How can a small protein grip a helical surface on which a few hydrophobic side chains lie among lysines, glutamines and acidic residues? A binder must cover the nonpolar parts while accommodating the charges around them. That is the problem posed by this site on a coiled coil domain-containing protein from Oceanospirillales. Every structure and binding effect described here is computed rather than measured.

Target sequence: MSTLQDEIKRLKDSLKQERDELRLQLNLAKAEVRDEWEDLEKDWDKFVGKLQQAGKEAGQTGKEVSETAKKMGEELRSGYQRIKDRLK

Starting minibinder, 76 residues: QLEEIKKKLSPKQRKAVEEAFEELEKNPDAPDNLAFYLWVVLMDEAEKQGGEEEMKKMRKIADELRKILEEEAAAQ

The two are predicted to dock like this:
């Protein structure tokens, strides 16, 4: 479990940095990109909430919630990549 | 020691610390999970309201809380 937790910590840190960089760029972006960004912000909140749940769950349930949280983070990464591609 | 750390935290963060230590009493084998939970909660608030300095402060506090959780689990 500690290896998965380390992976998730690194993923969250990487996503936070990417999110902050994109937020600064979006101040100049078109409204339709901002609509997609708003959906990703909701997904970020869900991701953080799932991480909190993963830390409070024990045993096999905690492992399953952690794997779900990791998948949510990977989907966020894909979403941020789509934003980057649209801002070019 | 613990009470002094709690004074440095927001009400939401203090609640999370209290929940972690209550859960440790029920599940003394779960200090790693509880430390992970606190890291997430402390960092989330620091990231929303603070800057790089607040995040560094909260990482140190999370590390201190992890050590306290591990010491209390070992003492039981």
């Amino acid at each position: 479990m500690s290896t998965l937790q380390d992976e998730i910590k690194r993923l969250k840190d990487s996503l936070k940095q990417e999110r902050d960089e994109l937020r600064l760029q979006l101040n100049l972006a078109k409204a339709e990109v901002r609509d997609e960004w708003e959906d990703l912000e909701k997904d970020w909140d869900k991701f953080v909430g799932k991480l909190q749940q993963a830390g409070k769950e024990a045993g096999q349930t905690g492992k399953e919630v952690s794997e779900t949280a990791k998948k949510m983070g990977e989907e966020l990464r894909s979403g941020y990549q789509r934003i980057k591609d649209r801002l070019k | 020691q613990l009470e002094e750390i709690k004074k440095k935290l927001s009400p939401k963060q203090r609640k999370a610390v209290e929940e972690a230590f209550e859960e440790l009493e029920k599940n003394p084998d779960a200090p790693d999970n509880l430390a992970f939970y606190l890291w997430v909660v402390l960092m989330d608030e620091a990231e929303k309201q603070g800057g790089e300095e607040e995040m560094k402060k909260m990482r140190k506090i999370a590390d201190e809380l992890r050590k306290i959780l591990e010491e209390e689990a070992a003492a039981q």

Residues belong to the binder unless marked as the target's. At the start, helix 3 supplies most of the interface: F36 lies against target Q5, I8 and K9, W39 against target K9 and K12, and Y37, V40 and V41 around target Q52. Each variant is made from, and compared with, the current lead, which is initially the starting design.

## Variant 1

What does V40A, in helix 3, do to binding?

Prediction: Predicted binding is much weaker. V40 rests against target L51 and Q52, and with alanine there the binder cannot be placed reliably. Losing two methyl groups may reduce packing, but no dependable new contacts are available to confirm this.

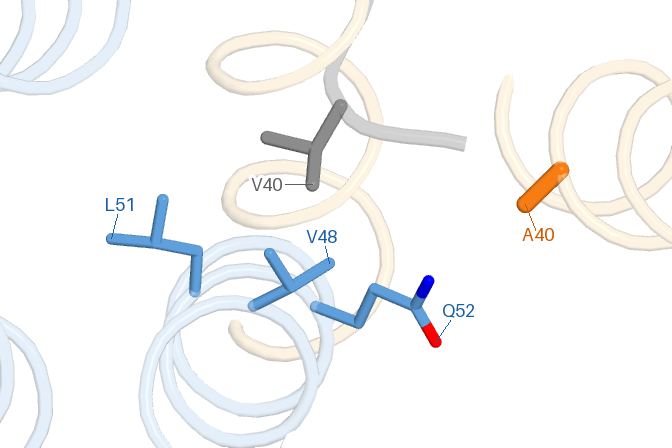
V40A, overlaid on the earlier design's pose, with the old side chain gray, the new one orange and target V48, L51 and Q52 blue. Throughout, dashed lines are the polar contacts of just the one model drawn; the description keeps to bonds found in a majority of the models.

## Variant 2

How does the neighboring change V41Y fare?

Prediction: It is predicted to weaken binding. V41 contacts target Q52, whereas the variant with the larger aromatic ring has no trustworthy bound arrangement, leaving the cause uncertain.

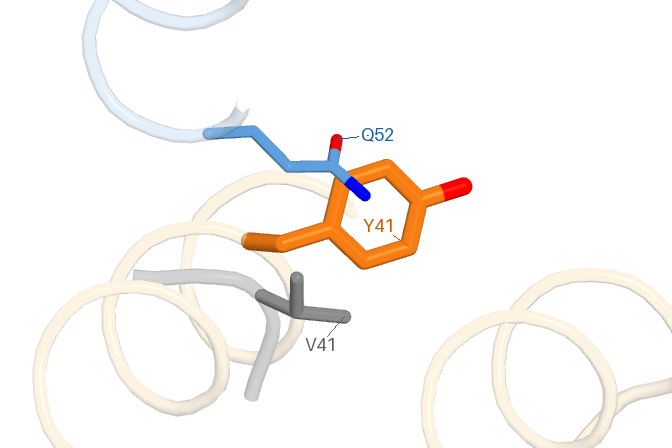
V41Y beside target Q52.

## Variant 3

What happens when D32G and V40A are combined in helix 3?

Prediction: Predicted binding is stronger, and this variant becomes the current lead. A40 keeps valine's contacts with target L51 and Q52. D32 only grazes target Q5, and G32 only grazes target M1 and Q5. Since V40A alone is unfavorable, D32G makes the difference in this pairing. Removing a charge or freeing the backbone may help the helix settle, though such faint contacts do not establish why.

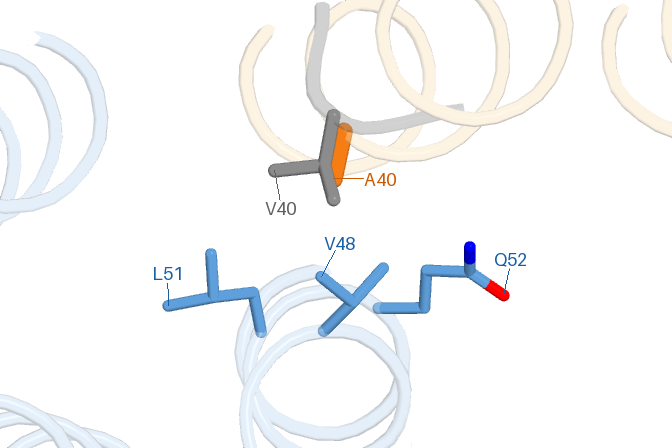
V40A with target V48, L51 and Q52.

## Variant 4

What is the effect of M55E in helix 4?

Prediction: The change is predicted to strengthen binding greatly and joins the current lead. Methionine merely lies against target K16, while glutamate forms a salt bridge with it. Elsewhere, E47 trades a salt bridge with target R19 for one with target K12 and leaves the like charge of target D20. D44 gains a hydrogen bond to target Q52, and E52 loses its bridge to target K16. Better charge pairing along these target lysines is the likely benefit.

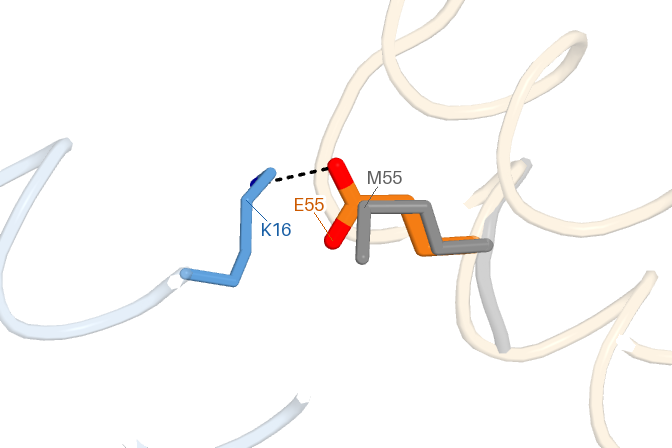
M55E beside target K16.

## Variant 5

What follows from K15E and A20V in helix 2, together with A62V in helix 4?

Prediction: Predicted binding is stronger, so all three enter the current lead. None of these positions touches the target consistently before or after, and D44 loses its hydrogen bond to target Q52. The contacts do not explain the gain, and no single change can be credited.

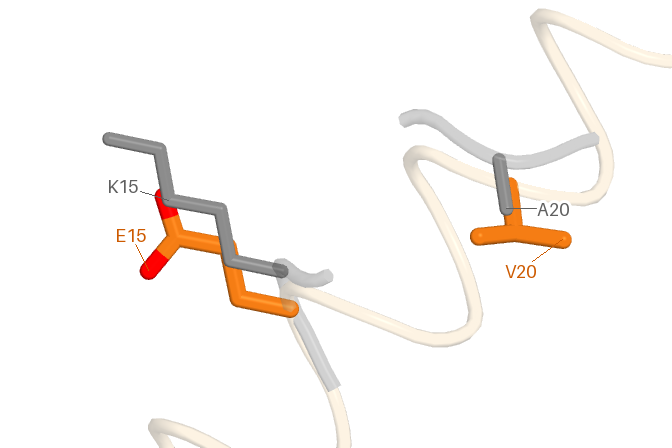
K15E and A20V, with no target residue near enough to draw.

## Variant 6

How does the current lead respond to A40S, V41H and R59Y?

Prediction: Together they are predicted to weaken binding sharply. Beforehand, A40 meets target L51 and Q52, V41 meets target Q52, and R59 in helix 4 brushes target D13. Afterward, the binder's placement is uncertain. More polar side chains at 40 and 41 may be costly to bury, but the three effects cannot be separated.

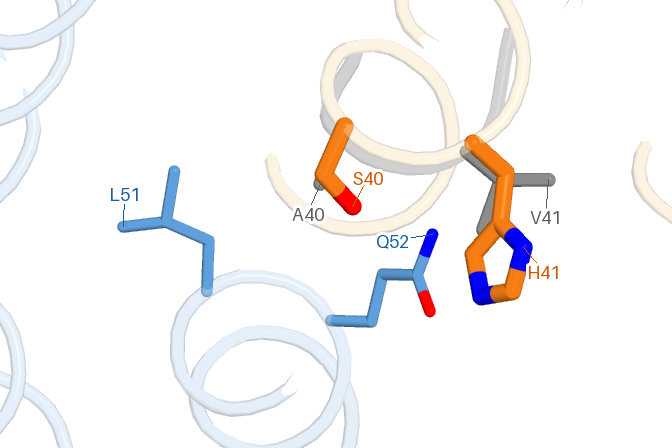
A40S and V41H with target L51 and Q52.

## Variant 7

What does V41Y alone do in the current lead?

Prediction: Predicted binding is much weaker. Tyrosine contacts target Q52 just as valine does, so the differences lie elsewhere. F36 loses target M1, and E47 exchanges its salt bridge to target K12 for bridges to target R19 and R23, close to the target's acidic D20. This suggests a shifted binder, without establishing the cause of the loss.

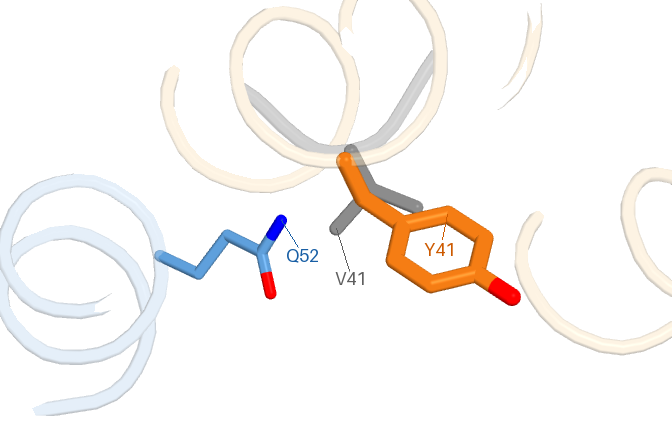
V41Y next to target Q52.

## Variant 8

What comes of combining F36H, E47Y and R59H?

Prediction: These changes are predicted to weaken binding greatly. In the current lead, F36 nestles among target M1, Q5, I8, K9 and L51, E47 pairs with target K12, and R59 skims target D13. The variant yields no reliable complex. A more polar ring in a hydrophobic patch and the loss of an acidic group are both plausible costs.

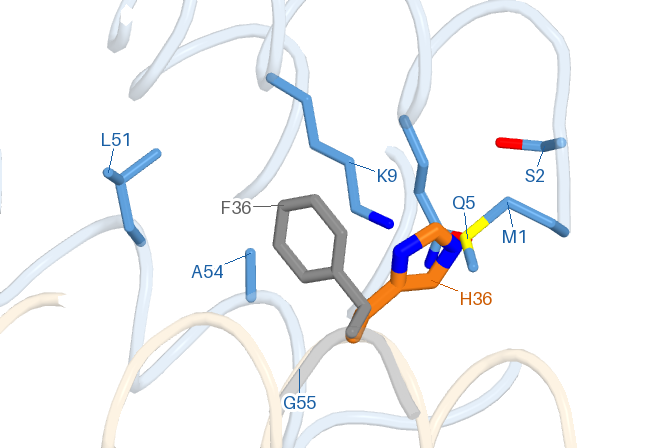
F36H, overlaid on the earlier design's pose, among target residues including M1, Q5, K9 and L51.

## Variant 9

How do E19D, W39F and R66H affect binding?

Prediction: Predicted binding is weaker. In helix 2, the shorter D19 loses the salt bridge that E19 makes with target K56. F39 retains target K9 and K12 but, unlike tryptophan, misses target L51. H66 in helix 4 sits more fully against target M1 than arginine does. Reduced reach at 19 or 39 may outweigh that added contact.

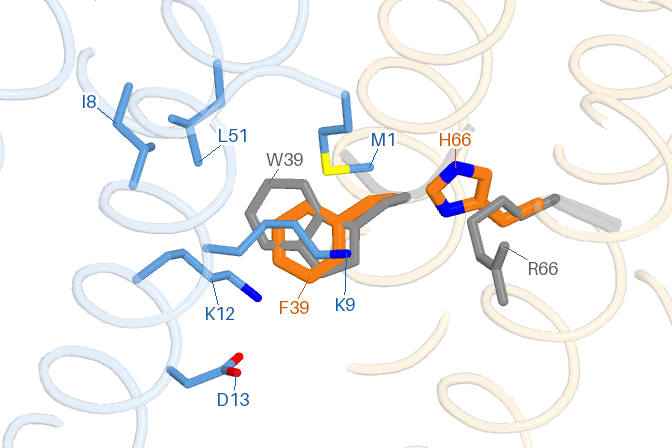
W39F and R66H with target residues including M1, K9, K12 and L51.

## Variant 10

What does E47Y, in helix 3, do by itself?

Prediction: It is predicted to weaken binding substantially. Tyrosine stays against target K16 and forms hydrogen bonds to target D20 and R23, but the salt bridge with target K12 disappears. Y37 also loses contact with target Q52. The new hydrogen bonds apparently cannot make up for exchanging a negative charge for a bulky ring beside these lysines.

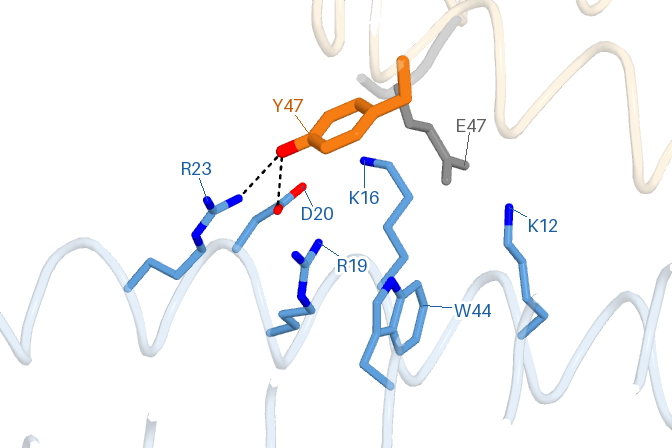
E47Y among target K12, K16, R19, D20, R23 and W44.

## Variant 11

What happens with W39Y, which exchanges one aromatic ring for another?

Prediction: The variant's predicted binding is weaker. W39 spans target K9, K12 and L51. Tyrosine stays against target K9 and hydrogen-bonds to its backbone and to target D13, but gives up target K12 and L51. F36 loses target K9 as well. Broad nonpolar coverage seems more valuable here than added polar bonds.

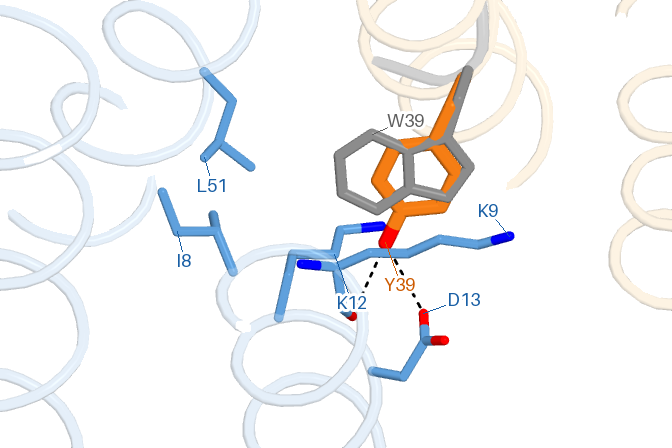
W39Y with target I8, K9, K12, D13 and L51.

## Variant 12

How does E47S compare with the current lead?

Prediction: Serine is predicted to weaken binding. Short and uncharged, it loses the salt bridge with target K12 and scarcely reaches target K16, while F36 loses target M1. As with E47Y, the result suggests that glutamate's charge matters here.

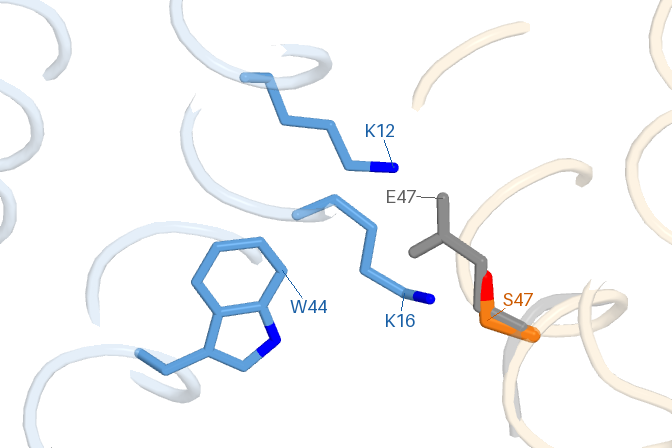
E47S with target K12, K16 and W44.

## Variant 13

What results from pairing P31A with V41Y in helix 3?

Prediction: Predicted binding is about the same, and the current lead stays. Position 31 has no lasting target contact either way, and position 41 still meets target Q52. E47 switches from target K12 to R19, and N33 gains a hydrogen bond to the backbone of target E57. P31A appears to offset the cost of V41Y, perhaps by relaxing the backbone.

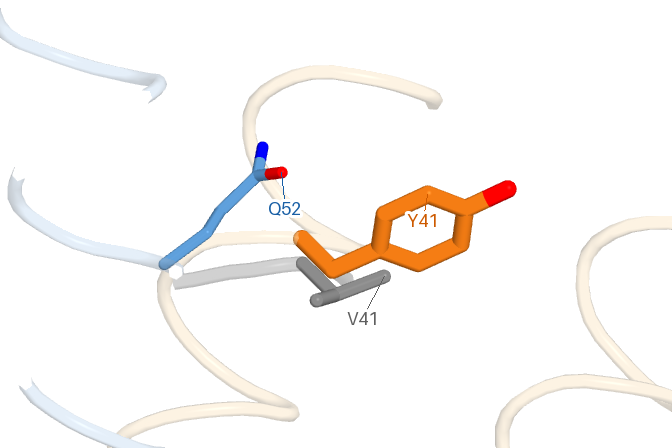
V41Y alongside target Q52.

## Variant 14

What do F21L, N33Q and A40I do together?

Prediction: They are predicted to weaken binding. Position 21, in helix 2, remains without regular target contact. Q33 hydrogen-bonds to the backbone of target G55 and E57, replacing the bond from N33 to target Q5. I40 adds target K12 to alanine's contacts, but W39 loses target L51 and F36 loses target M1 and K9. The larger side chains may displace these aromatics, though no one change is isolated.

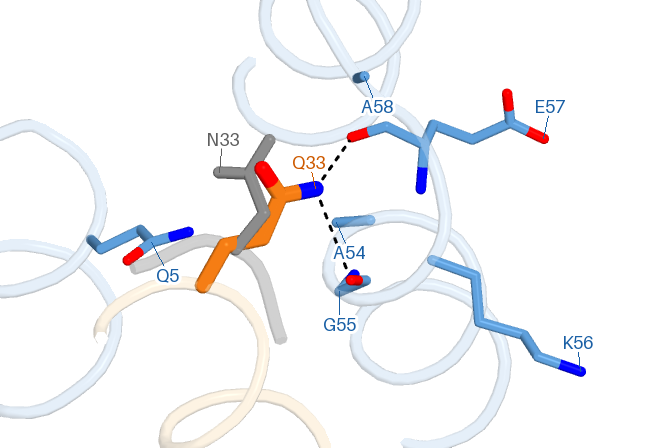
N33Q with target Q5 and A54 through A58.

## Variant 15

How does helix 3 respond to Y37L, V41T and E47N?

Prediction: Predicted binding is far weaker. The changes remove the ring lying along target Q52, G55 and K56, add a hydroxyl where V41 meets target Q52, and neutralize the partner of target K12. Any of these could contribute, and the modelled complex is too uncertain to reveal new contacts.

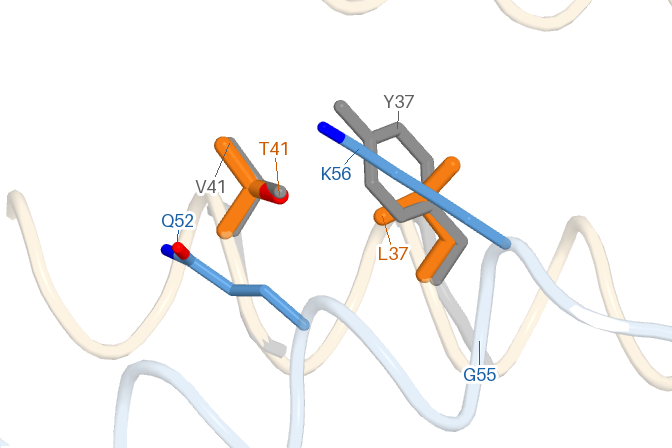
Y37L and V41T with target Q52, G55 and K56.

## Variant 16

What is the outcome of W39E with E55D?

Prediction: The pair is predicted to weaken binding greatly. E39 forms a salt bridge with target K9, and D55 preserves the one with target K16. However, tryptophan's packing is gone, F36 loses target I8, and E47 leaves target K12 and K16. A new charge pair probably cannot replace a large ring, although the shorter acid at 55 may share the blame.

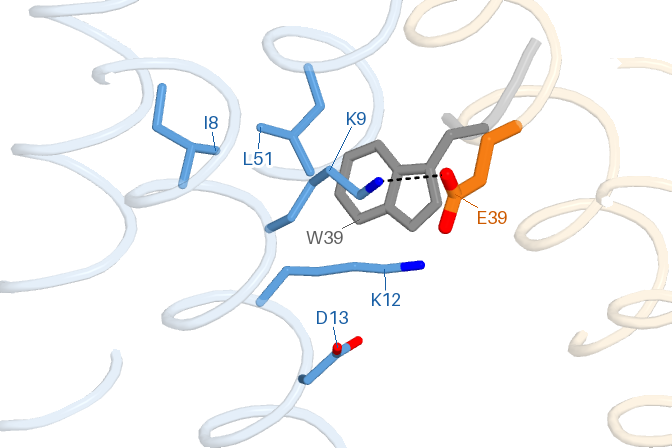
W39E with target I8, K9, K12, D13 and L51.

## Variant 17

What happens when V41Y is accompanied by R59E?

Prediction: Predicted binding is essentially unchanged, and neither change is kept. Y41 still contacts target Q52, while E59 loses arginine's faint touch on target D13. E47 moves from target K12 to R19 and R23, as it does with V41Y alone, so that shift is not always costly. R59E seems to compensate for the tyrosine in a way the contacts do not explain.

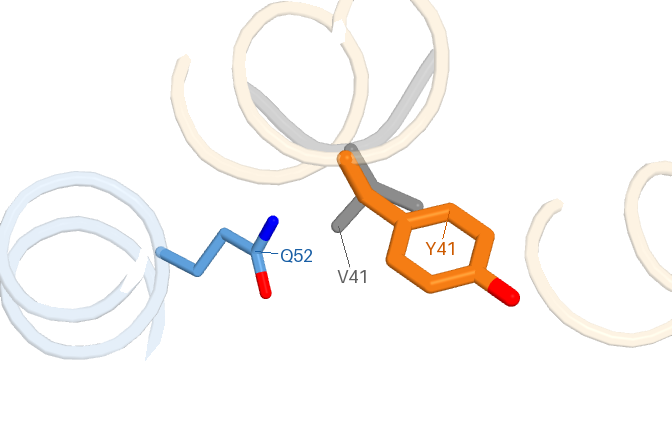
V41Y near target Q52.

## The final design

The best design overall is variant 5, which carries K15E, A20V, D32G, V40A, M55E and A62V. Its predicted binding is much stronger than the starting design's, and its interface is modelled with confidence.

Final sequence: QLEEIKKKLSPKQREAVEEVFEELEKNPDAPGNLAFYLWAVLMDEAEKQGGEEEEKKMRKIVDELRKILEEEAAAQ

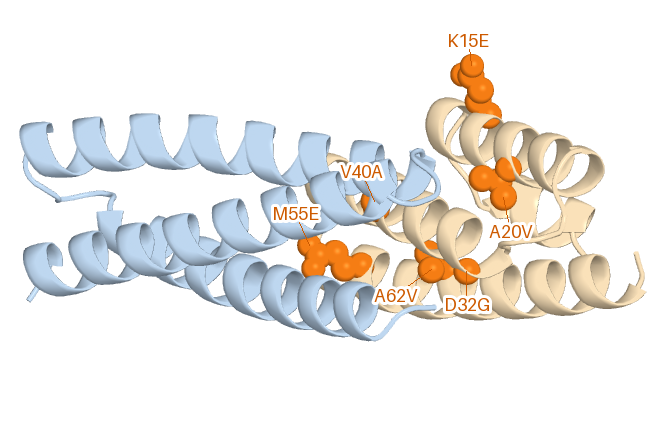
The final complex, with the target pale blue, the binder pale orange and side chains that differ from the start as orange spheres.

## What this target wants

The predictions favor an aromatic face on helix 3. F36 covers the patch around target I8 and L51, W39 reaches from target K9 and K12 to L51, and Y37 lies along target Q52, G55 and K56. The case for tryptophan at 39 is the clearest, since F36 and Y37 are changed only in combinations.

Around this core, they favor glutamates facing target lysines: E55 with K16, E47 with K12 and, less certainly, E19 with K56. Small nonpolar side chains suit positions 40 and 41, although alanine at 40 is favored only alongside G32.

The predictions argue against smaller or charged replacements for W39, neutral residues at 47, and tyrosine at 41, which at best breaks even with a second change. On this surface, a new hydrogen bond or salt bridge is not expected to help if it costs aromatic packing.